Mutating a minibinder against a Clostridium transglutaminase-like protein

The target, a transglutaminase-like domain-containing protein from Clostridium: MAAALSIILTECCLAMGMKARIVYLIPFSPYDGDNHVVCEVFISEKRKWIMLDPTYSGYIMDNNYNIYSILELRYALASRTSIKFSEKFNYNGDYEIDFKEMGTYYAKNLFYLSCREIQTFNSEQLNDNRIRV

The starting binder, 91 residues long: DDDDFDLDDDDEESEDIDKFVKYIKKRFKKYAKKKGGDEKEGGSEFLIIVLILLEALEEYLSDDDKKRLNYFKRKLLKIFTDDDDDFDDDD

Computed backbone of the complex, before any changes:
């Protein structure tokens, strides 16, 4: 489910001529089977990536309401910088979200990042080189 | 602004977007079936999520990119309102 949404969103951005990629957020523990998937889009006018999380219909912003990239979010969580969740974050969720717990969830899953060197359409079927940071 | 070079070729971009909309429509239906629910209802949920997030991009875009985004959003909305149950579309 989460992978499908991130693939579709990424492909929509690619169809509009934007640079976009699927990023897997991977926890430190190999026994933690959780694997979260998001989309990053490059915003040419700001010369930065922004993270969009379709699983929660949302994104995360700094105190000036600029959307964080994945790496910026990782740094903000590690440095205990305040973060802001988008207005419709988790709008279709079955449960109310404790946003403190959501920040912890992201922090847990932001240990390893994996994405493709080249993002293409129909990426589910491709063997590709992936980059971890 | 009557420059032919300044068309930004709405015709070519429209054709590219239309091809991607057809592709995305098929992909969207494929994932809705995997959810194991009503194909239309599951598909509408996916589409709504995508549209919410594409709207977040709009504030960051140049005027030309906004035009492409808004055209793309309109085409995606047609997927949501288009009832394909009337067609034998089993390929």
């Amino acid at each position: 489910m989460a992978a499908a949404l991130s693939i579709i969103l990424t492909e929509c951005c690619l169809a509009m001529g934007m640079k976009a990629r699927i990023v897997y957020l991977i926890p430190f523990s190999p026994y933690d089977g959780d694997n979260h998937v998001v989309c990053e889009v490059f915003i040419s006018e700001k010369r930065k990536w922004i993270m969009l999380d379709p699983t929660y219909s949302g994104y995360i912003m700094d105190n000036n309401y600029n959307i964080y990239s994945i790496l910026e979010l990782r740094y903000a969580l590690a440095s205990r910088t305040s973060i802001k969740f988008s207005e419709k974050f988790n709008y279709n969720g079955d449960y109310e979200i404790d946003f403190k717990e959501m920040g912890t969830y992201y922090a847990k899953n932001l240990f390893y990042l994996s994405c493709r060197e080249i993002q293409t359409f129909n990426s589910e079927q491709l063997n590709d080189n992936r980059i971890r940071v | 602004d009557d420059d032919d070079f300044d068309l930004d070729d709405d015709d070519e971009e429209s054709e590219d977007i239309d091809k991607f909309v057809k592709y995305i429509k098929k992909r969207f239906k494929k994932y809705a079936k995997k959810k194991g629910g009503d194909e239309k209802e599951g598909g509408s949920e996916f589409l709504i999520i995508v549209l919410i997030l594409l709207e977040a991009l709009e504030e960051y875009l140049s005027d030309d990119d906004k035009k492409r985004l808004n055209y793309f959003k309109r085409k995606l909305l047609k997927i949501f309102t288009d009832d394909d149950d009337d067609f034998d579309d089993d390929d």

The site centres on a mostly hydrophobic target helix running from Ala4 to Met16, with a charged Glu11 partway along. The binder's first helix lies against it and reaches the target's Phe121. The second extends across the target's Leu9, the loop from Pro54 to Tyr59 and the strand residues Val41 and Ile43. The third meets the target near Met16.

All structures here are models, and every verdict on binding is a prediction drawn from them, with nothing measured. Each trial mutates the binder and is compared with the best design so far, the parent sequence.

Q: How does changing leucine 53 to alanine and arginine 68 to methionine affect affinity?

A: It probably lowers it a great deal. In the parent, second-helix Leu53 nestles against the target's Leu9, Leu52 and the Pro54 loop, while third-helix Arg68 hydrogen-bonds to the backbone of target Met16. The variant has no reliable modelled placement, and neither mutation can be blamed alone.

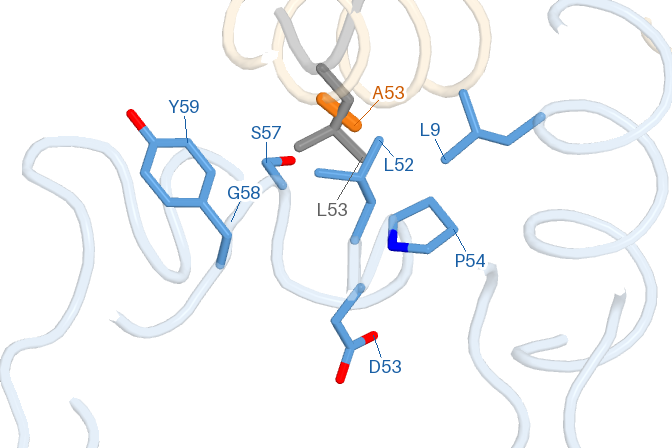
Leucine 53 to alanine near target Leu9, Pro54 and Tyr59, with the old side chain gray, the new one orange and target residues blue. Only one of the repeated predictions is pictured each time, with dashes for its possible hydrogen bonds; the text follows the consensus of the predictions, so the two can differ.

Q: What verdict would you give alanine 56 to histidine?

A: Strongly unfavourable, with predicted binding far down. Ala56, in the second helix, rests against the target's Tyr59. With histidine the complex cannot be modelled with confidence, perhaps because the ring needs more room than a methyl group.

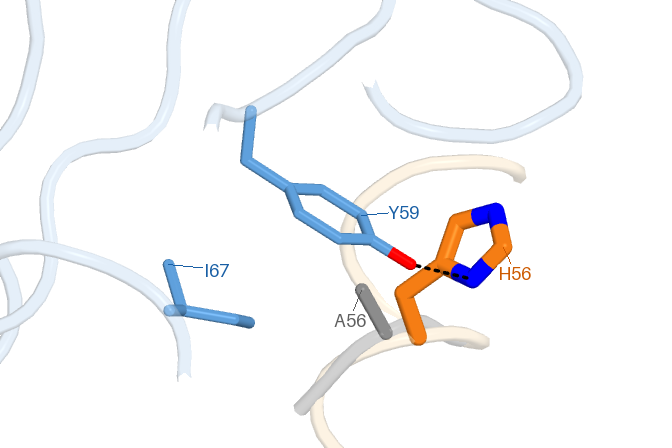
Alanine 56 to histidine beside target Tyr59 and Ile67.

Q: How does leucine 53 to serine affect the favourability of binding?

A: It is predicted to be about the same, so the parent stays. Serine keeps only the contact with target Leu9. Meanwhile, binder Glu55 gains a salt bridge to target Lys88, and Ile52 replaces Ile49 against target Ser57. These shifts may compensate, and they show that the model can do without leucine here.

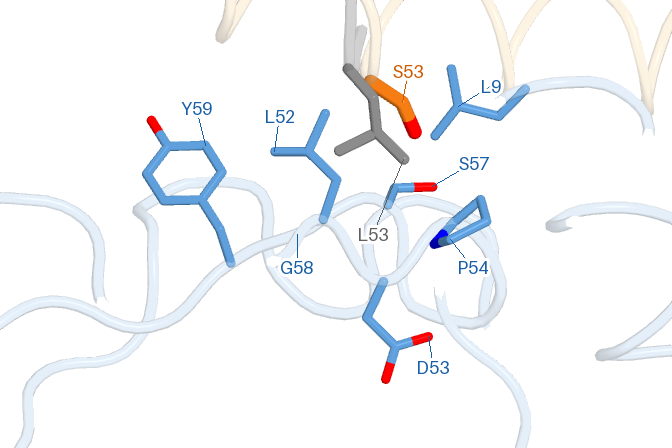
Leucine 53 to serine near target Leu9, Pro54 and Ser57.

Q: Where does a variant with tyrosine 23 to isoleucine and tyrosine 60 to glutamine stand against the parent?

A: Ahead in predicted binding, so both mutations carry forward. In the first helix, Ile23 keeps the tyrosine's packing on target Phe121 but gives up hydrogen bonds to Glu11 and Asn122. In the second, Gln60 still lies against target Ile43 and Ile67, trading a hydrogen bond to the Ile67 backbone for one to Lys46. Glutamine may suit this mix of greasy and charged neighbours, but the credit belongs to the pair.

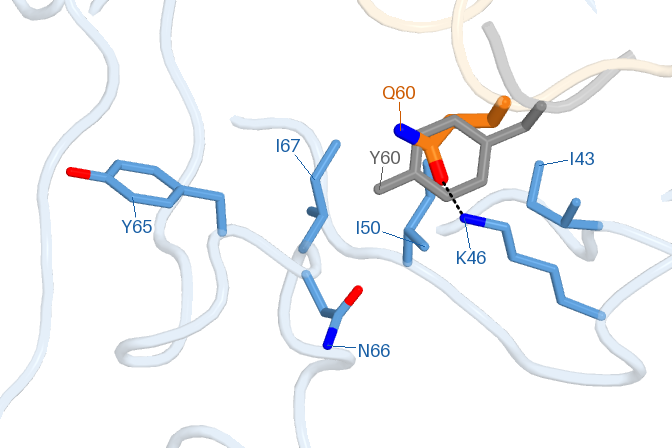
Tyrosine 60 to glutamine among target Ile43, Lys46 and Ile67.

Q: What effect does alanine 56 to histidine have on this new parent?

A: Predicted affinity decreases. The histidine lies against target Tyr59, as alanine does, but binder Ile52 loses touch with target Lys88 and binder Phe46 picks up target Met1. The larger ring may be nudging the second helix out of position.

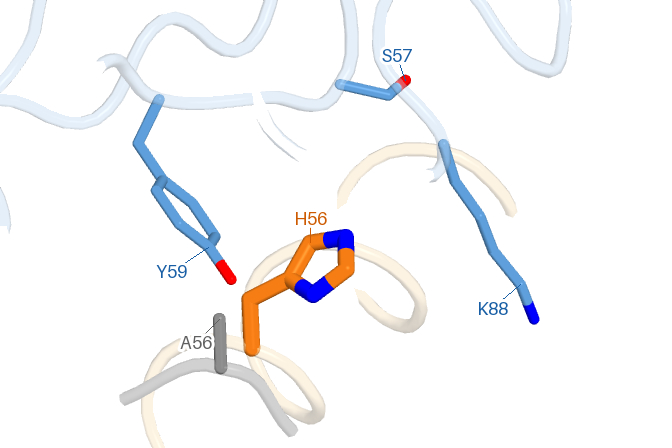
Alanine 56 to histidine near target Ser57, Tyr59 and Lys88.

Q: Should arginine 68 to phenylalanine go into the next round?

A: It is optional, since predicted binding seems unaffected, and arginine stays. Phenylalanine keeps the packing on target Met16 but cannot hydrogen-bond to its backbone, which suggests that this bond adds little.

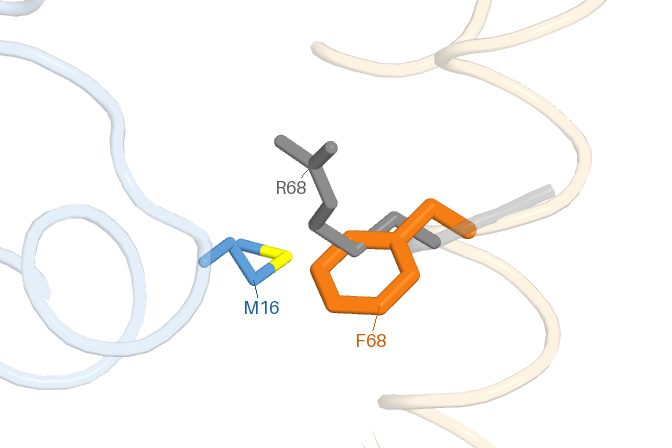
Arginine 68 to phenylalanine beside target Met16.

Q: How does leucine 57 to alanine change affinity?

A: It probably lowers it sharply. This second-helix leucine touches target Met18 in the parent, and lies against Val41, Ile50 and Leu52 in the starting design. With alanine, no dependable bound structure emerges. A methyl group is probably too short to fill this hydrophobic patch.

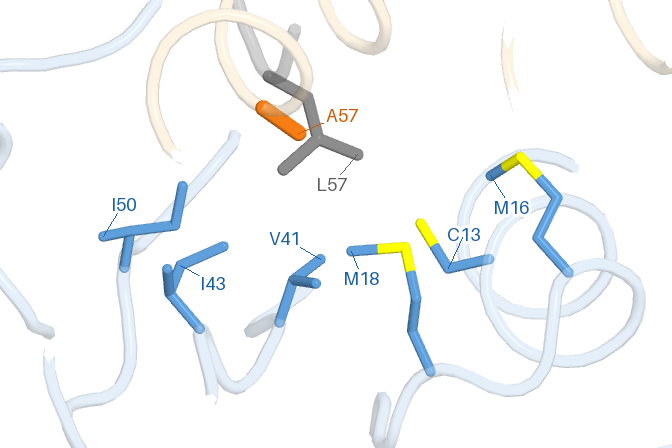
Leucine 57 to alanine among target Met18, Val41, Ile43 and Ile50.

Q: What is the verdict on tyrosine 31 to leucine?

A: Favourable. Predicted binding goes up, and Leu31 joins the parent sequence. Tyr31, in the first helix, lies on the target's Ala4 and Ile8. Leucine keeps Ala4 and exchanges Ile8 for Met1 and Leu5. These side chains are all nonpolar, so a compact aliphatic residue plausibly fits better than a ring with a hydroxyl.

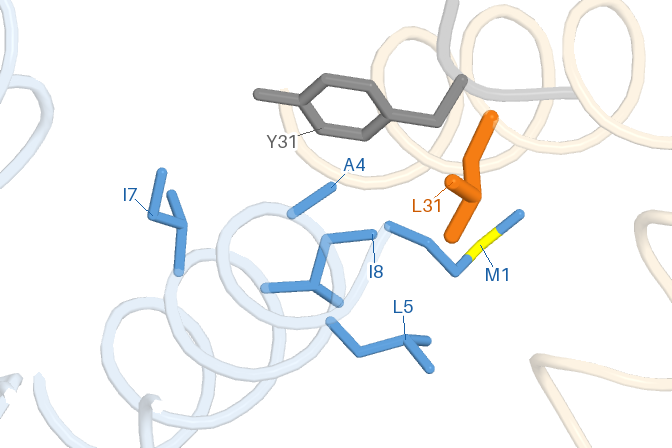
Tyrosine 31 to leucine near target Met1, Ala4, Leu5 and Ile8.

Q: What does leucine 69 to valine do to the favourability of binding?

A: The prediction hardly moves, and leucine stays. Either side chain reaches target Met16 from the third helix. Binder Leu54 gains contact with target Leu9, and binder Leu61 with target Ile43, to no clear benefit.

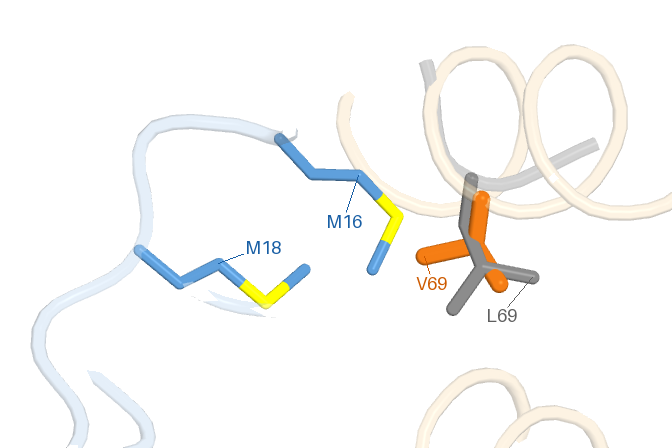
Leucine 69 to valine near target Met16 and Met18.

Q: Where does phenylalanine 20 to isoleucine stand relative to the parent?

A: Level in predicted binding, so it is not kept. Both first-helix side chains touch the target's Ala15 and Phe121, suggesting that the spot does not require an aromatic ring. Binder Arg27 adds contact with target Ile7 and a salt bridge to Glu124 without changing the verdict.

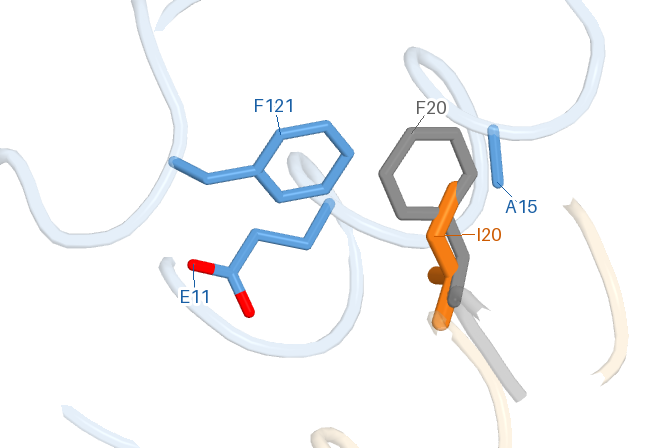
Phenylalanine 20 to isoleucine near target Glu11, Ala15 and Phe121.

Q: What is the effect of arginine 27 to glutamine together with leucine 53 to glycine?

A: Predicted affinity decreases steeply. From the first helix, Arg27 lies along target Ile8, forms a salt bridge with Glu11 and hydrogen-bonds to Asn122. Glutamine merely brushes Asn122. Gly53 leaves the target's Pro54 loop and only grazes its Leu9 and Leu52. The lost charge, the lost packing and glycine's tendency to loosen helices could all contribute.

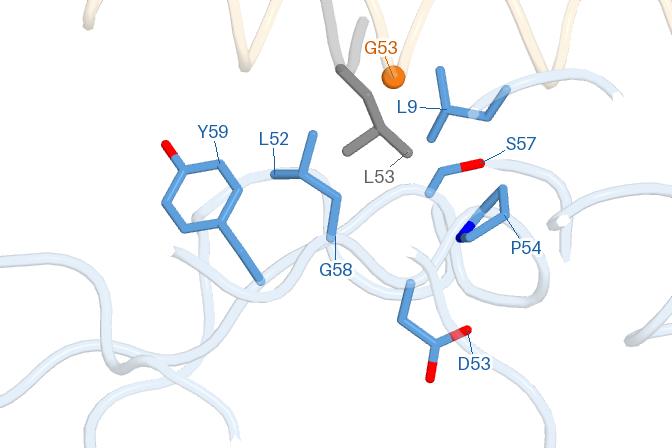
Leucine 53 to glycine near target Leu9, Leu52 and Pro54.

Q: Should lysine 35 to glutamate be carried forward?

A: There is no need, as modelled binding seems unaffected, and lysine stays. This first-helix lysine leans on target Met1, which glutamate scarcely reaches. Tolerating a charge reversal suggests that the position is peripheral.

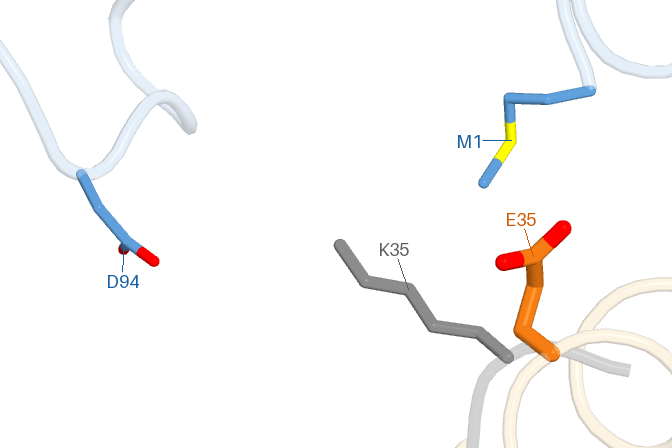
Lysine 35 to glutamate near target Met1 and Asp94.

Q: How does changing arginine 27 to leucine and leucine 69 to isoleucine affect affinity?

A: It probably lowers it. Leu27 retains target Ile8 but loses the salt bridge to Glu11 and the hydrogen bond to Asn122. Ile69 still meets target Met16. Since valine is tolerated at 69, losing the arginine is the likelier cause, though this trial does not isolate it.

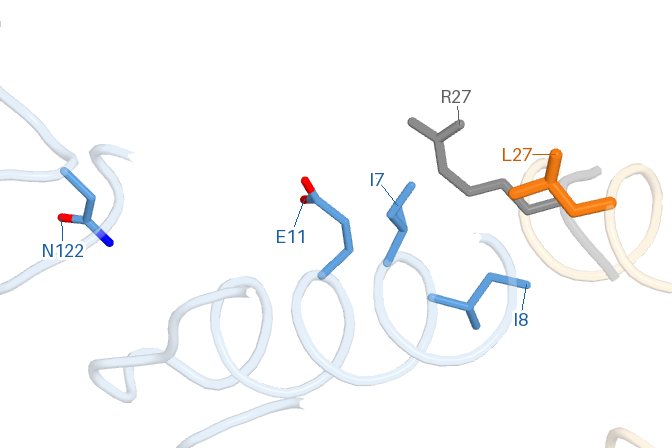
Arginine 27 to leucine near target Ile8, Glu11 and Asn122.

Q: What verdict would you give phenylalanine 20 to tryptophan with leucine 54 to tyrosine?

A: Very unfavourable, with a large drop in predicted binding. Trp20 keeps target Ala15 but loses Phe121. In the second helix, Leu54 only skims target Leu9 and Met16, whereas tyrosine presses on Cys12 and Met16. Binder Gln60 also loses target Ile67. Either larger ring, or both, may disturb how the helices sit.

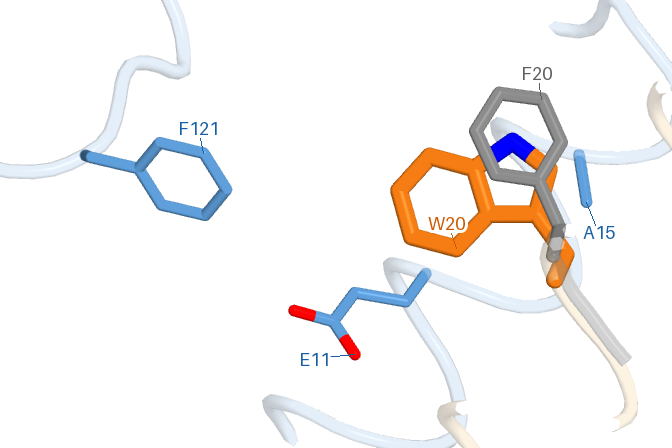
Phenylalanine 20 to tryptophan near target Glu11, Ala15 and Phe121.

Q: How is the favourability of binding affected by phenylalanine 28 to tyrosine?

A: It is predicted to go down. Phe28, in the first helix, rests on target Ile8, while tyrosine makes no lasting contact with the target. Binder Phe46 picks up Ile8 instead, and binder Leu31 loses target Leu5. The added hydroxyl probably fits poorly in these nonpolar surroundings.

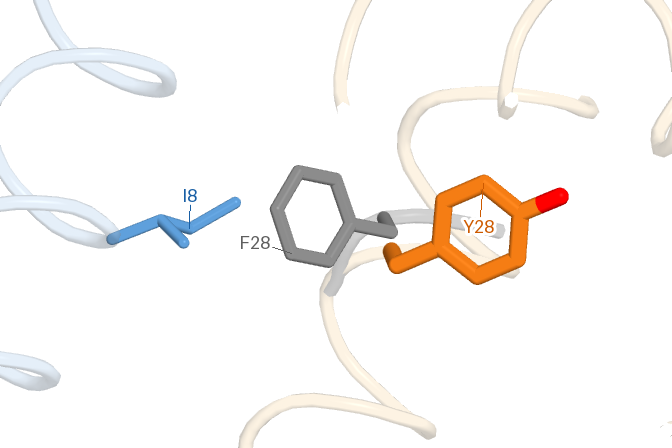
Phenylalanine 28 to tyrosine beside target Ile8.

Q: Where does phenylalanine 20 to methionine stand against the parent?

A: Ahead in predicted binding, and it becomes the new parent. Methionine touches the same target residues, Ala15 and Phe121, so the contacts alone do not explain the gain. Its flexible chain may settle between them more easily than a rigid ring or a branched isoleucine.

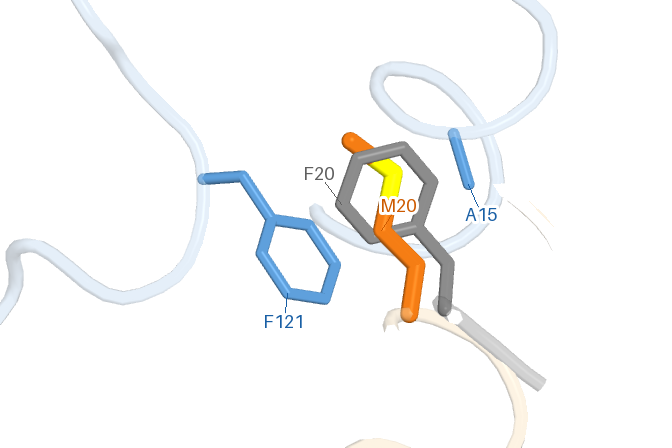
Phenylalanine 20 to methionine near target Ala15 and Phe121.

Q: What effect does arginine 68 to phenylalanine have on this parent?

A: There is no discernible effect on predicted affinity, and arginine stays. Here it makes only glancing contact with target Met16 and Gly17. Phenylalanine sits more fully on Met16, but binder Leu61 loses target Met18, which may offset that.

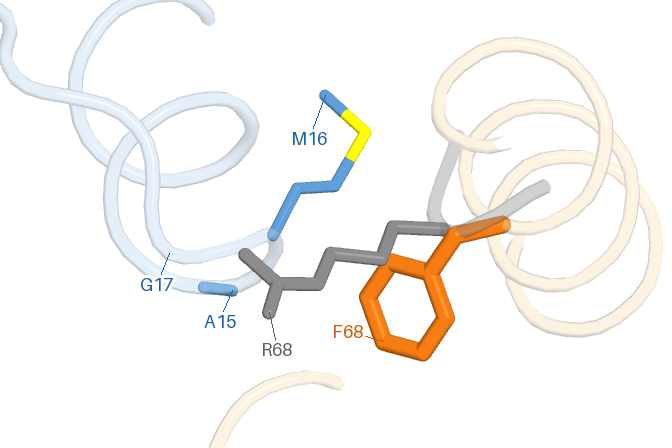
Arginine 68 to phenylalanine near target Ala15, Met16 and Gly17.

Q: Should serine 62 to glycine go into the design?

A: It is optional, with predicted binding about unchanged, so serine stays. Ser62, in the loop after the second helix, hydrogen-bonds through its backbone to target Glu45. Glycine hardly meets Glu45, suggesting that this bond matters little.

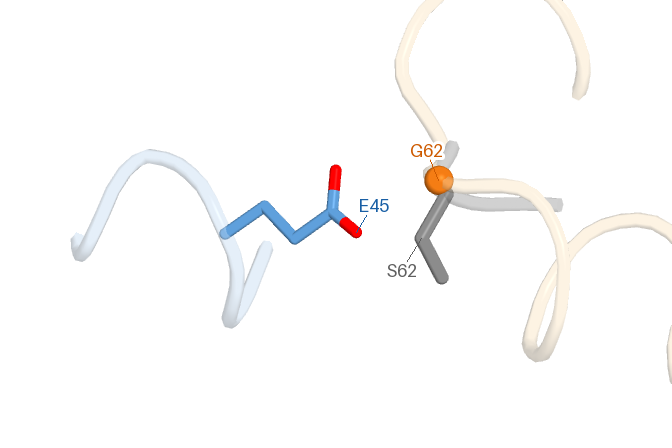
Serine 62 to glycine beside target Glu45.

The best design overall carries tyrosine 23 to isoleucine, tyrosine 60 to glutamine, tyrosine 31 to leucine and phenylalanine 20 to methionine. It is predicted to bind far better than the starting binder, with a confidently modelled interface.

The final sequence: DDDDFDLDDDDEESEDIDKMVKIIKKRFKKLAKKKGGDEKEGGSEFLIIVLILLEALEEQLSDDDKKRLNYFKRKLLKIFTDDDDDFDDDD

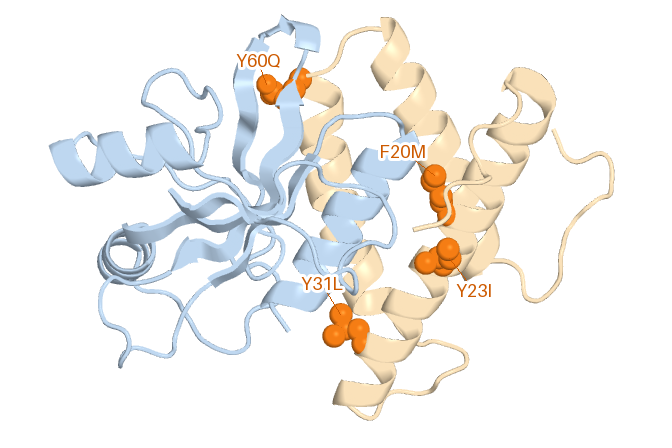
The whole final complex, with the target pale blue, the binder pale orange and side chains that differ from the start as orange spheres.

For this target, the predictions favour hydrophobic side chains of well-matched size along the binder's first helix: methionine at 20 against target Ala15 and Phe121, phenylalanine at 28 on Ile8, and leucine at 31 by Ala4 and Leu5. Arginine at 27 appears worth keeping opposite target Glu11, although it is only replaced alongside other mutations.

In the second helix, they favour a small residue at 56 against target Tyr59 and a full-sized leucine at 57 by Met18 and Val41. Glutamine at 60, hydrogen-bonded to target Lys46, is favoured as a pair with isoleucine at 23. Leu53 makes broad contact, yet serine can stand in for it, and binder positions 35, 62, 68 and 69 also tolerate the single mutations tried.

The predictions argue against histidine at 56, alanine at 57, tyrosine at 28, and tryptophan at 20 combined with tyrosine at 54. Alanine or glycine at 53 also calls for caution, since each appears only in a double mutant with much weaker predicted binding.